Fitting a nanobody to a Brevibacterium transcriptional regulator

A histidine stands on one helix of the target, with an aspartate about a turn away on either side. Nonpolar side chains lie close by, so the site offers both hydrogen bonds and greasy surface. The target is a winged helix-turn-helix transcriptional regulator from Brevibacterium, and the binder is a nanobody. All structures and binding outcomes here are computed predictions, with nothing measured.

The target: MTHPVRTHTHPGTDSHSHGVEESSGSADGLGHVDDLAAIERTAEVFKALATPSRLRILLVLSHGQSTVTNIVDITGLSQPLVSQHLKLLRGLHLVSVQRLGREAIYSLMDDHVAHIILDAMAHTTEPLEG

The starting nanobody: QVQLQESGGGLVQAGGSLRLSCAASGRTHYTLTMGWFRQAPGKEREFVAAIMTILGPTNYADSVKGRFTISRDNAKNTVYLQMNSLKPEDTAVYYCAAKALGGTSGRTLYWGQGTQVTVSS

A model of the two together, with the target as the first chain:
Amino acid sequence: MTHPVRTHTHPGTDSHSHGVEESSGSADGLGHVDDLAAIERTAEVFKALATPSRLRILLVLSHGQSTVTNIVDITGLSQPLVSQHLKLLRGLHLVSVQRLGREAIYSLMDDHVAHIILDAMAHTTEPLEG
Amino acid sequence: QVQLQESGGGLVQAGGSLRLSCAASGRTHYTLTMGWFRQAPGKEREFVAAIMTILGPTNYADSVKGRFTISRDNAKNTVYLQMNSLKPEDTAVYYCAAKALGGTSGRTLYWGQGTQVTVSS
């Protein structure tokens, strides 16, 4: 099932010339591609954050894990809208879900998401002449 | 690092009112929840009230519901506890607390120094 990321090569074949590994894995040829892909993924995150209702949901989850019902209660958004946003956020790997019995418990994927949101909010509320 | 400074404690007769204040300073933009705990002599510290600093929902211990109100001035990073209809049982050291994101990861709980509230019968 799990293969090496880049190729369909089994690990037992180490006979690649060792200067070859340096040149084939060299940043000179492909180093900027990983940076560009990370930039694109980052842009997708900011696109997801550009909706006030999604920000409110993520702020609830910044306080801790939560059910859909609790998010609805705190935000005042409709349950269908909350569920729709959570599905999108999960697909973007911004939130995760864990099932405990018949309940779905949502969490932020990690604290980086919370830091990004809180830093942005701090920026927008700082005094302009401060 | 978040620093918390309480004020407003003191001596009051039963049925009276006090307003506690807690000013937060330092790296306050990571603060998620602020609130109050209290500790009476010989007892464990107990939860009193909390407020989500951005979204606003509040939560109260059953023993203070209807008598105490927590509120926040976002511009001043200050939380207030309005205590009405005070009872001798409310006598305690009141501690401000803030739950914040840590500098790298996790949640950190910060405490103030405490302020004494004494309710005489």

Numbering runs sequentially along each chain, without an antibody scheme. That histidine is the target's His115, between Asp111 and Asp119. Below, mutated residues always belong to the nanobody, and the residues they touch belong to the target. Each design is compared with the incumbent, the best so far.

Is binding preserved with leucine 32 to histidine and glycine 102 to alanine? In CDR1, Leu32 packs against Ser62 and His63, while in CDR3 the Gly102 backbone hydrogen-bonds to His115. No, predicted binding falls sharply, and no reliable complex emerges. A polar ring may suit the leucine's place poorly, or an added methyl may crowd the loop.

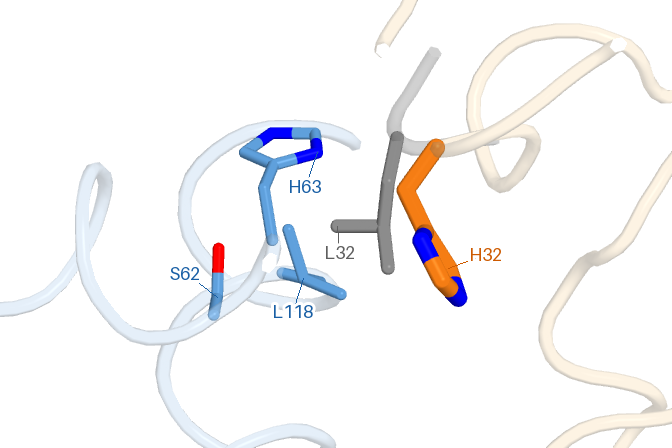
Leucine 32 to histidine, with the old side chain gray, the new one orange, and target Ser62, His63 and Leu118 blue. Throughout, dashed lines are the polar contacts of just the one model drawn; the text counts only contacts that most of the models share.

Is the interaction reinforced by tyrosine 30 to arginine, threonine 53 to isoleucine and arginine 107 to serine? Tyr30 lies against His115, Leu118 and Asp119, hydrogen-bonding to the last. Thr53 grazes His63, and Arg107 bonds to the Ser62 backbone and forms a salt bridge with Asp111. No, it is likely badly undermined. The model cannot place the binder confidently, perhaps because an aromatic contact and a charge pair disappear together.

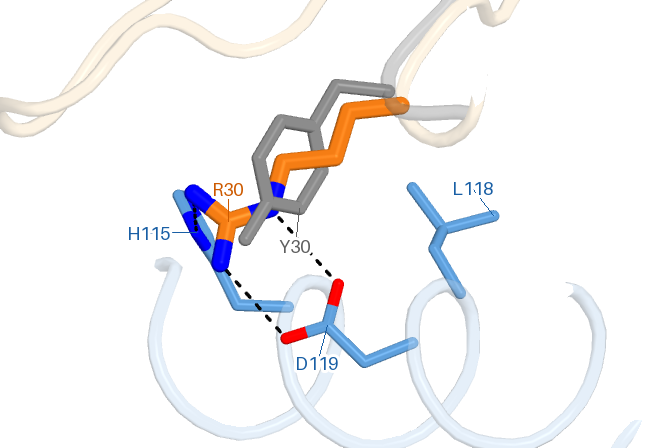
Tyrosine 30 to arginine beside target His115, Leu118 and Asp119.

Which way would binding move with histidine 29 to asparagine, leucine 32 to tyrosine and glycine 102 to valine? His29 bonds to Asp119 and rests on Ala122; the others meet Ser62, His63 and His115 as before. Steeply downward, most likely, with no dependable pose. Positions 32 and 102 have again grown together, so crowding is plausible at either.

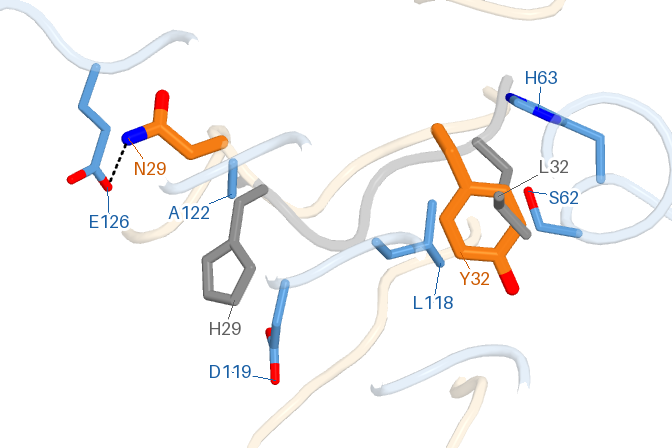
Leucine 32 to tyrosine and histidine 29 to asparagine near target Ser62, His63, Asp119 and Ala122.

Should we worry about methionine 52 to isoleucine, leucine 55 to isoleucine and lysine 99 to glutamate? In CDR2, Met52 covers His63 and Ile74, and Leu55 covers Leu59 and Val60. Lys99 only brushes His63. Yes, binding is predicted to worsen greatly, and the pose becomes uncertain. Isoleucine branches close to the backbone and may fit these surfaces poorly, though the charge reversal could also matter.

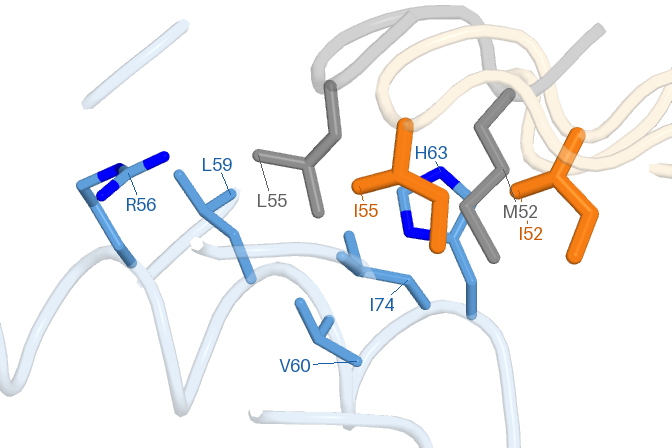
Leucine 55 and methionine 52 to isoleucine near target Leu59, Val60, His63 and Ile74.

Is binding increased, decreased or unchanged by leucine 55 to tyrosine and leucine 101 to methionine? Leu55 sits on Leu59 and Val60, and Leu101 nestles among Asp111, Ala114, His115 and Leu118. Greatly decreased, in the prediction, which finds no convincing arrangement. Both replacements can make nonpolar contacts, which suggests that shape matters at one or both positions.

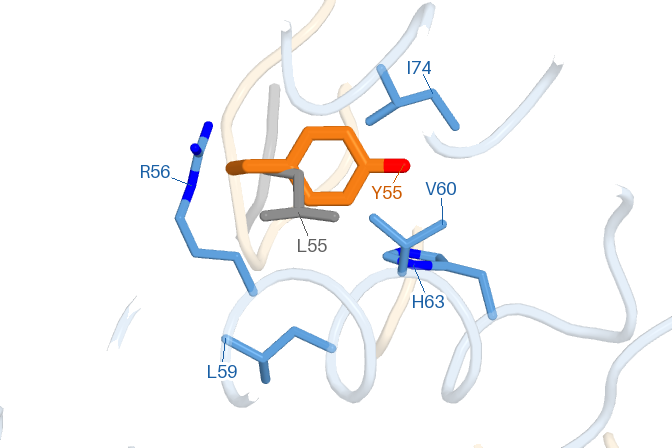
Leucine 55 to tyrosine near target Leu59, Val60 and Ile74.

Do threonine 33 to glutamate and glycine 103 to serine weaken or strengthen the grip? Thr33 skims His63, and Gly103 has no lasting contact. They strengthen the predicted grip, and this design becomes the incumbent. Glu33 still only skims His63 and Ser103 brushes His115, so the contacts do not explain the gain.

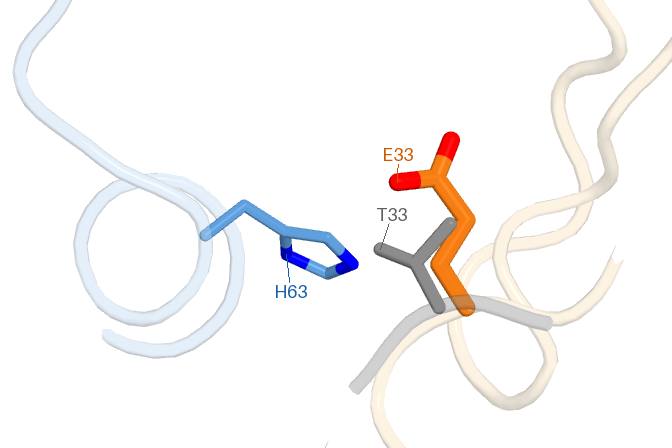
Threonine 33 to glutamate beside target His63.

Does binding hold up with glutamate 33 to threonine, isoleucine 54 to glutamine and serine 105 to asparagine? Ile54 packs on Leu59 and Met121, while Glu33 and Ser105 lightly touch His63 and Asp111, respectively. No, predicted binding is reduced. Gln54 shifts to Leu118, and Asn105 bonds to the Asp111 backbone. The changed packing may cost something, but so may undoing the glutamate.

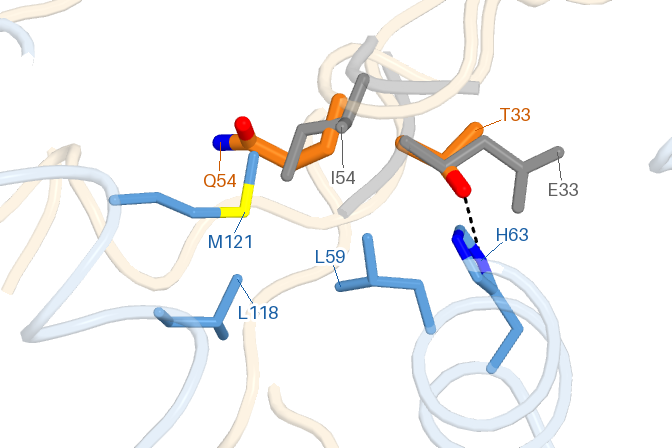
Isoleucine 54 to glutamine and glutamate 33 to threonine with target Leu59, His63, Leu118 and Met121.

Are threonine 53 to valine, isoleucine 54 to leucine and proline 57 to alanine likely to reinforce the interaction? Thr53 has no steady partner, Ile54 meets Leu59 and Met121, and Pro57 meets Ile74. Yes, it is likely reinforced, and all three carry forward. Val53 stays clear of the target, Leu54 keeps only Met121, and Ala57 still touches Ile74. With no new contacts at these positions, a better-seated CDR2 is only a guess.

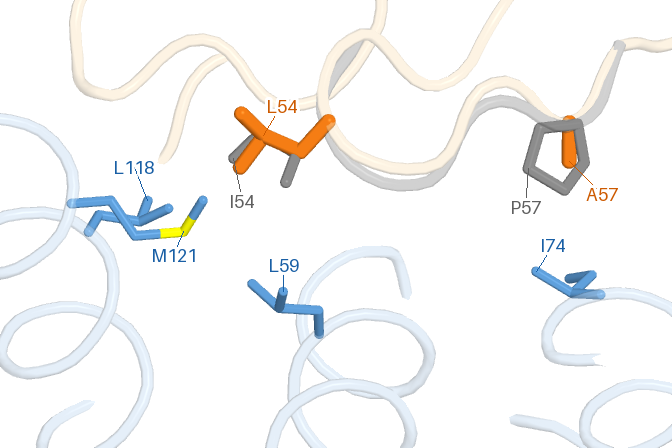
Isoleucine 54 to leucine and proline 57 to alanine near target Leu59, Ile74 and Met121, with the old binder laid onto the new pose.

Suppose the incumbent acquires leucine 101 to threonine, threonine 104 to leucine and glycine 106 to proline: where does binding go? Leu101 fills its niche by His115, and the backbones of Thr104 and Gly106 bond to His115 and Asp111, respectively. Far downward, the model says. Thr101 packs and bonds only with His115, Leu104 loses contact, and the binder's Gly102 loses its bond too. Pro106 touches Asp111 but has no backbone NH to donate. Losing these backbone bonds probably compounds the thinner packing.

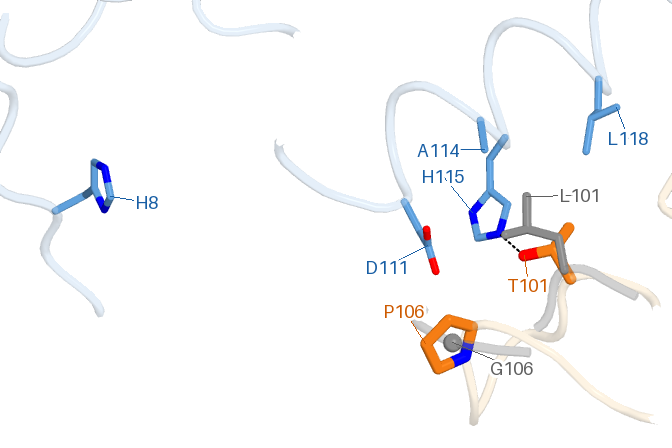
Leucine 101 to threonine and glycine 106 to proline against target Asp111, Ala114, His115 and Leu118.

Is there cause for concern in leucine 32 to threonine, leucine 101 to tyrosine and leucine 109 to isoleucine? Leu32 now reaches Leu118 as well as Ser62 and His63, Leu101 shares Leu118, and Leu109 makes no steady contact. Yes, binding is predicted to worsen. Thr32 loses Leu118, while Tyr101 leaves His115 and bonds to the Ser62 backbone. The binder's Arg107 gains His63, but Gly102 loses its bond and Leu55 and Ala57 leave Ile74. The larger ring may be shifting the whole fit.

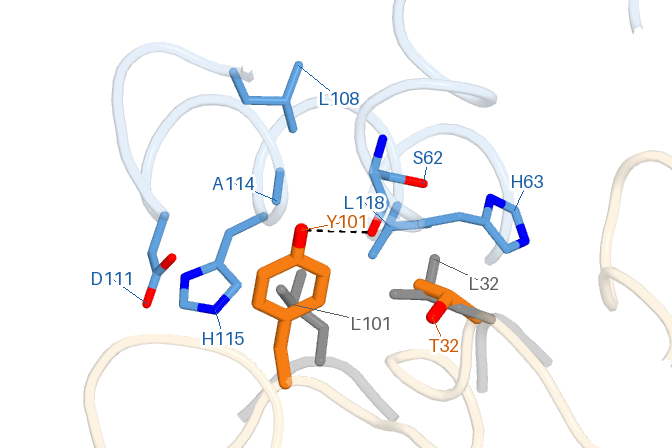
Leucine 101 to tyrosine and leucine 32 to threonine near target Ser62, His63, His115 and Leu118.

How should we classify histidine 29 to isoleucine, tyrosine 30 to tryptophan and serine 105 to histidine? His29 and Tyr30 both hydrogen-bond to Asp119, and Ser105 grazes Asp111 and His115. As a large predicted decrease, without a trustworthy pose. Isoleucine's side chain cannot hydrogen-bond and tryptophan's donor sits differently from tyrosine's, so the target's Asp119 may lose both partners.

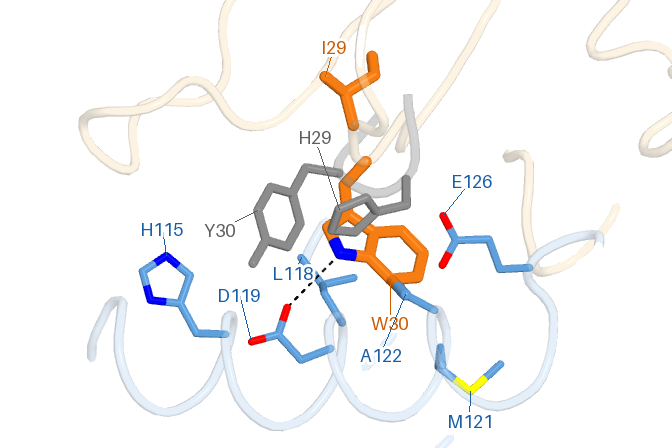
Tyrosine 30 to tryptophan and histidine 29 to isoleucine around target Leu118, Asp119 and Ala122.

Does the grip tighten or loosen with tyrosine 30 to histidine, alanine 57 to asparagine and serine 105 to aspartate? Tyr30 engages Leu118 and Asp119, Ala57 touches Ile74, and Ser105 lies near Asp111. It is predicted to loosen. His30 keeps the hydrogen bond but packs only on Leu118. Asn57 bonds to the Ile74 backbone, while the binder's Leu55 loses that residue. Reduced packing may be responsible, as may Asp105 sitting near the like-charged Asp111.

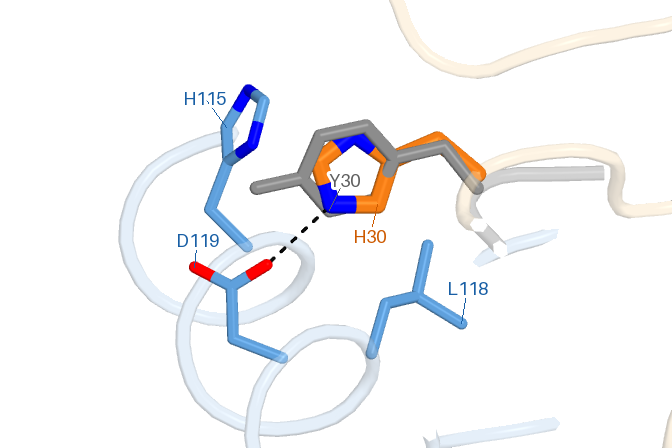
Tyrosine 30 to histidine beside target His115, Leu118 and Asp119.

Is binding retained after leucine 32 to serine, serine 103 to aspartate and threonine 104 to histidine? Leu32 spans Ser62, His63 and Leu118; Ser103 brushes His115, to which the Thr104 backbone bonds. No, it is predicted to drop heavily, with no settled pose. Serine is probably too small to replace the leucine, and the added charge approaches an already acidic helix.

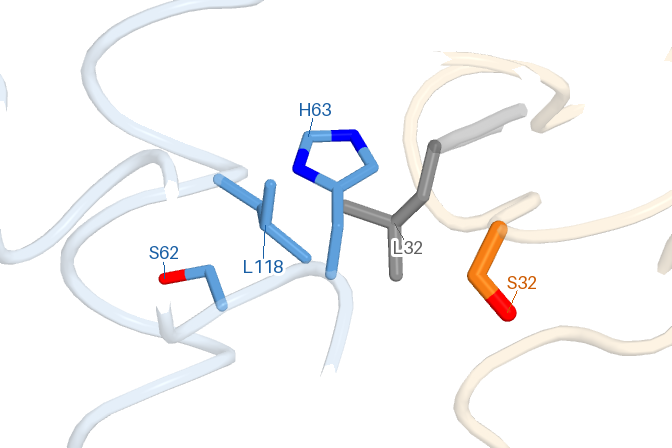
Leucine 32 to serine near target Ser62, His63 and Leu118.

Would glutamate 33 to aspartate, leucine 55 to glycine and serine 105 to threonine bolster the interaction? Leu55 covers Leu59, Val60 and Ile74, while the other two make glancing contacts. No, it is likely severely undermined, and the binder's placement is unresolved. Glycine removes the side chain covering that greasy patch, a plausible cause though not an isolated one.

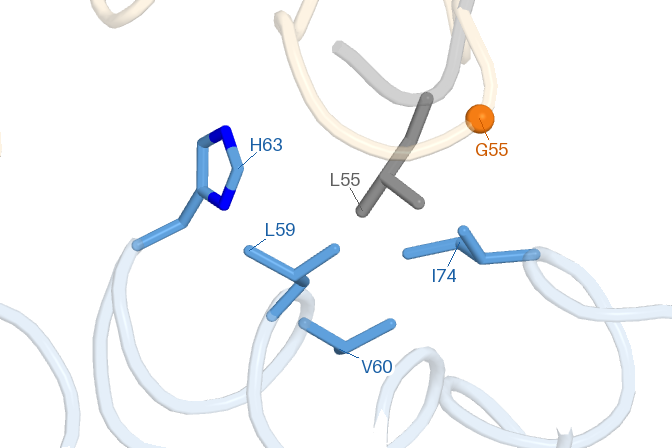
Leucine 55 to glycine near target Leu59, Val60 and Ile74, with the variant laid onto the earlier design's pose.

In which direction do tyrosine 30 to glutamate, threonine 108 to isoleucine and leucine 109 to tyrosine push binding? Only Tyr30 has steady contacts, with Leu118 and Asp119. Downward, most likely. Glu30 keeps Leu118 and bonds to His115, and the binder's Lys99 gains a bond to the His63 backbone. However, Glu30 puts negative charge beside Asp119, and repulsion probably outweighs those gains.

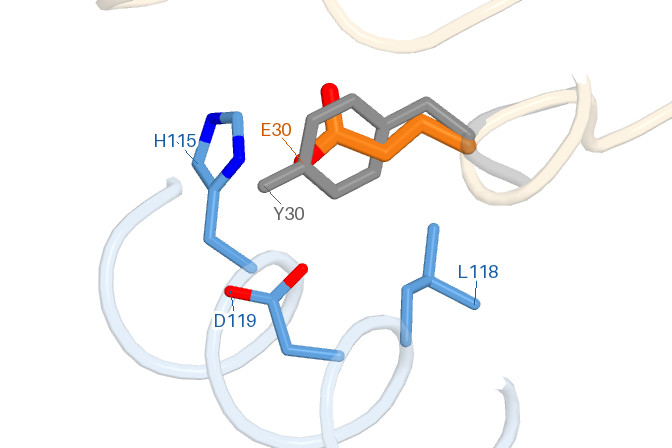
Tyrosine 30 to glutamate with target His115, Leu118 and Asp119.

Need we be wary of leucine 101 to threonine and serine 105 to glutamate? Leu101 packs from Asp111 to Leu118, and Ser105 skims Asp111 and His115. Yes, weaker binding is expected. Thr101 hardly reaches the helix, Glu105 has no steady contact, and the binder's Gly106 loses its bond to Asp111, although Arg107 picks up His63. Threonine seems too short to fill the niche.

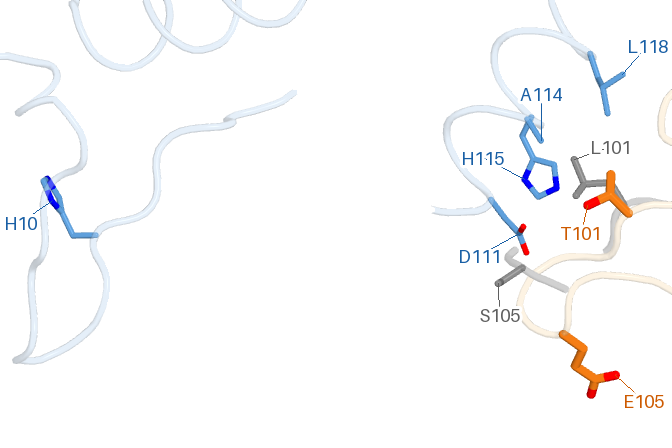
Leucine 101 to threonine and serine 105 to glutamate near target Asp111, Ala114, His115 and Leu118.

Does binding rise, fall or stay level with glutamate 33 to tyrosine, leucine 101 to arginine and serine 105 to asparagine? Leu101 again starts in its niche, and the others touch the target only lightly. It falls steeply in the prediction, with no credible pose. Despite the nearby Asp111, a long charged side chain may be a poor match for Ala114 and Leu118.

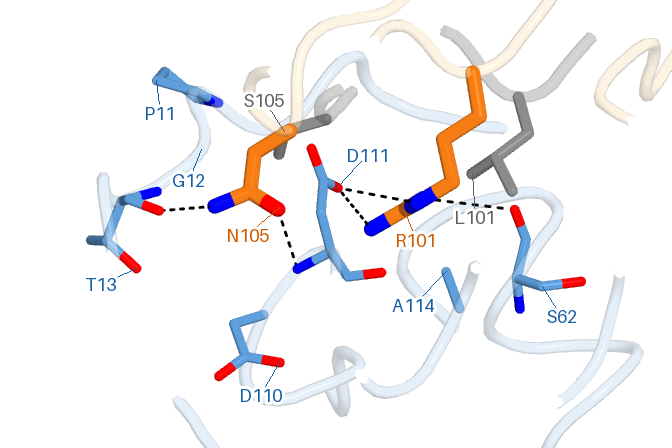
Leucine 101 to arginine and serine 105 to asparagine near target Ser62, Asp111 and Ala114.

Is the grip weakened or strengthened by threonine 31 to isoleucine, leucine 54 to glutamine and serine 105 to glycine? Thr31 has no steady contact, Leu54 packs on Met121, and Ser105 grazes Asp111 and His115. Strengthened, the model predicts, giving a new incumbent. Ile31 and Gly105 add no contacts, but Gln54 spreads across Leu59, Leu118 and Met121. The binder's Leu55 gains Arg56 as it and Ala57 leave Ile74. Broader packing may help, yet Gln54 also appeared in a weaker design, so any benefit seems to depend on its neighbors.

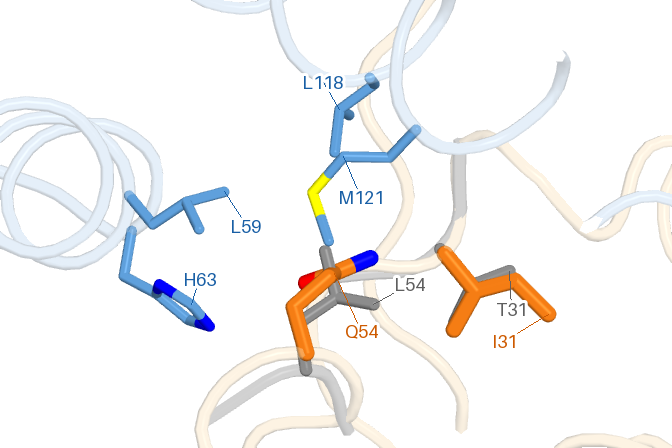
Leucine 54 to glutamine and threonine 31 to isoleucine near target Leu59, His63, Leu118 and Met121.

This design is the best overall, carrying Ile31, Glu33, Val53, Gln54, Ala57, Ser103 and Gly105. Its predicted binding is far better than the starting nanobody's, though the modelled interface is only moderately confident.

Its sequence: QVQLQESGGGLVQAGGSLRLSCAASGRTHYILEMGWFRQAPGKEREFVAAIMVQLGATNYADSVKGRFTISRDNAKNTVYLQMNSLKPEDTAVYYCAAKALGSTGGRTLYWGQGTQVTVSS

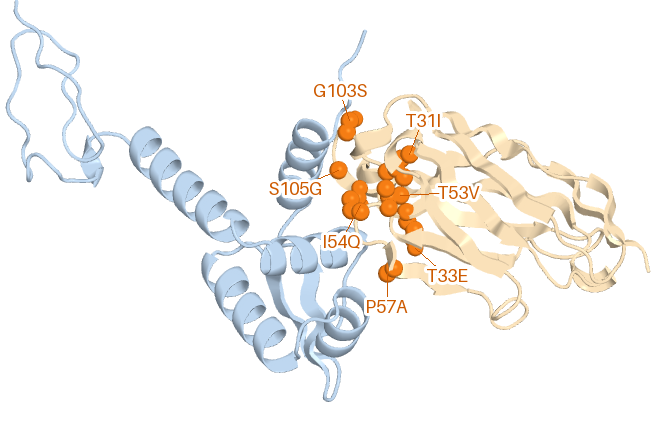
The whole final complex, with the target pale blue, the binder pale orange and side chains that differ from the start as orange spheres.

What does this target want? The predictions favor leucine at binder position 32 against the target's Ser62 and Leu118, at 55 against Leu59 and Val60, and at 101 against Ala114, His115 and Leu118. They favor Tyr30, which combines ring packing with a hydrogen bond to the target's Asp119, and His29 beside Ala122. Met52 covers the target's His63 and Ile74, while position 54 can be leucine or, in suitable surroundings, glutamine reaching toward Met121. In CDR3, the predictions favor Gly102 and Gly106 for backbone bonds to the target's His115 and Asp111, with Arg107 supplying the salt bridge.

They disfavor shrinking, enlarging or reshaping those three leucines, placing acidic side chains beside the target's aspartates, and putting proline where a backbone bond is needed. The predicted gains come from changes around this conserved core. Since every design changes several residues together, these preferences remain inferences about any single position.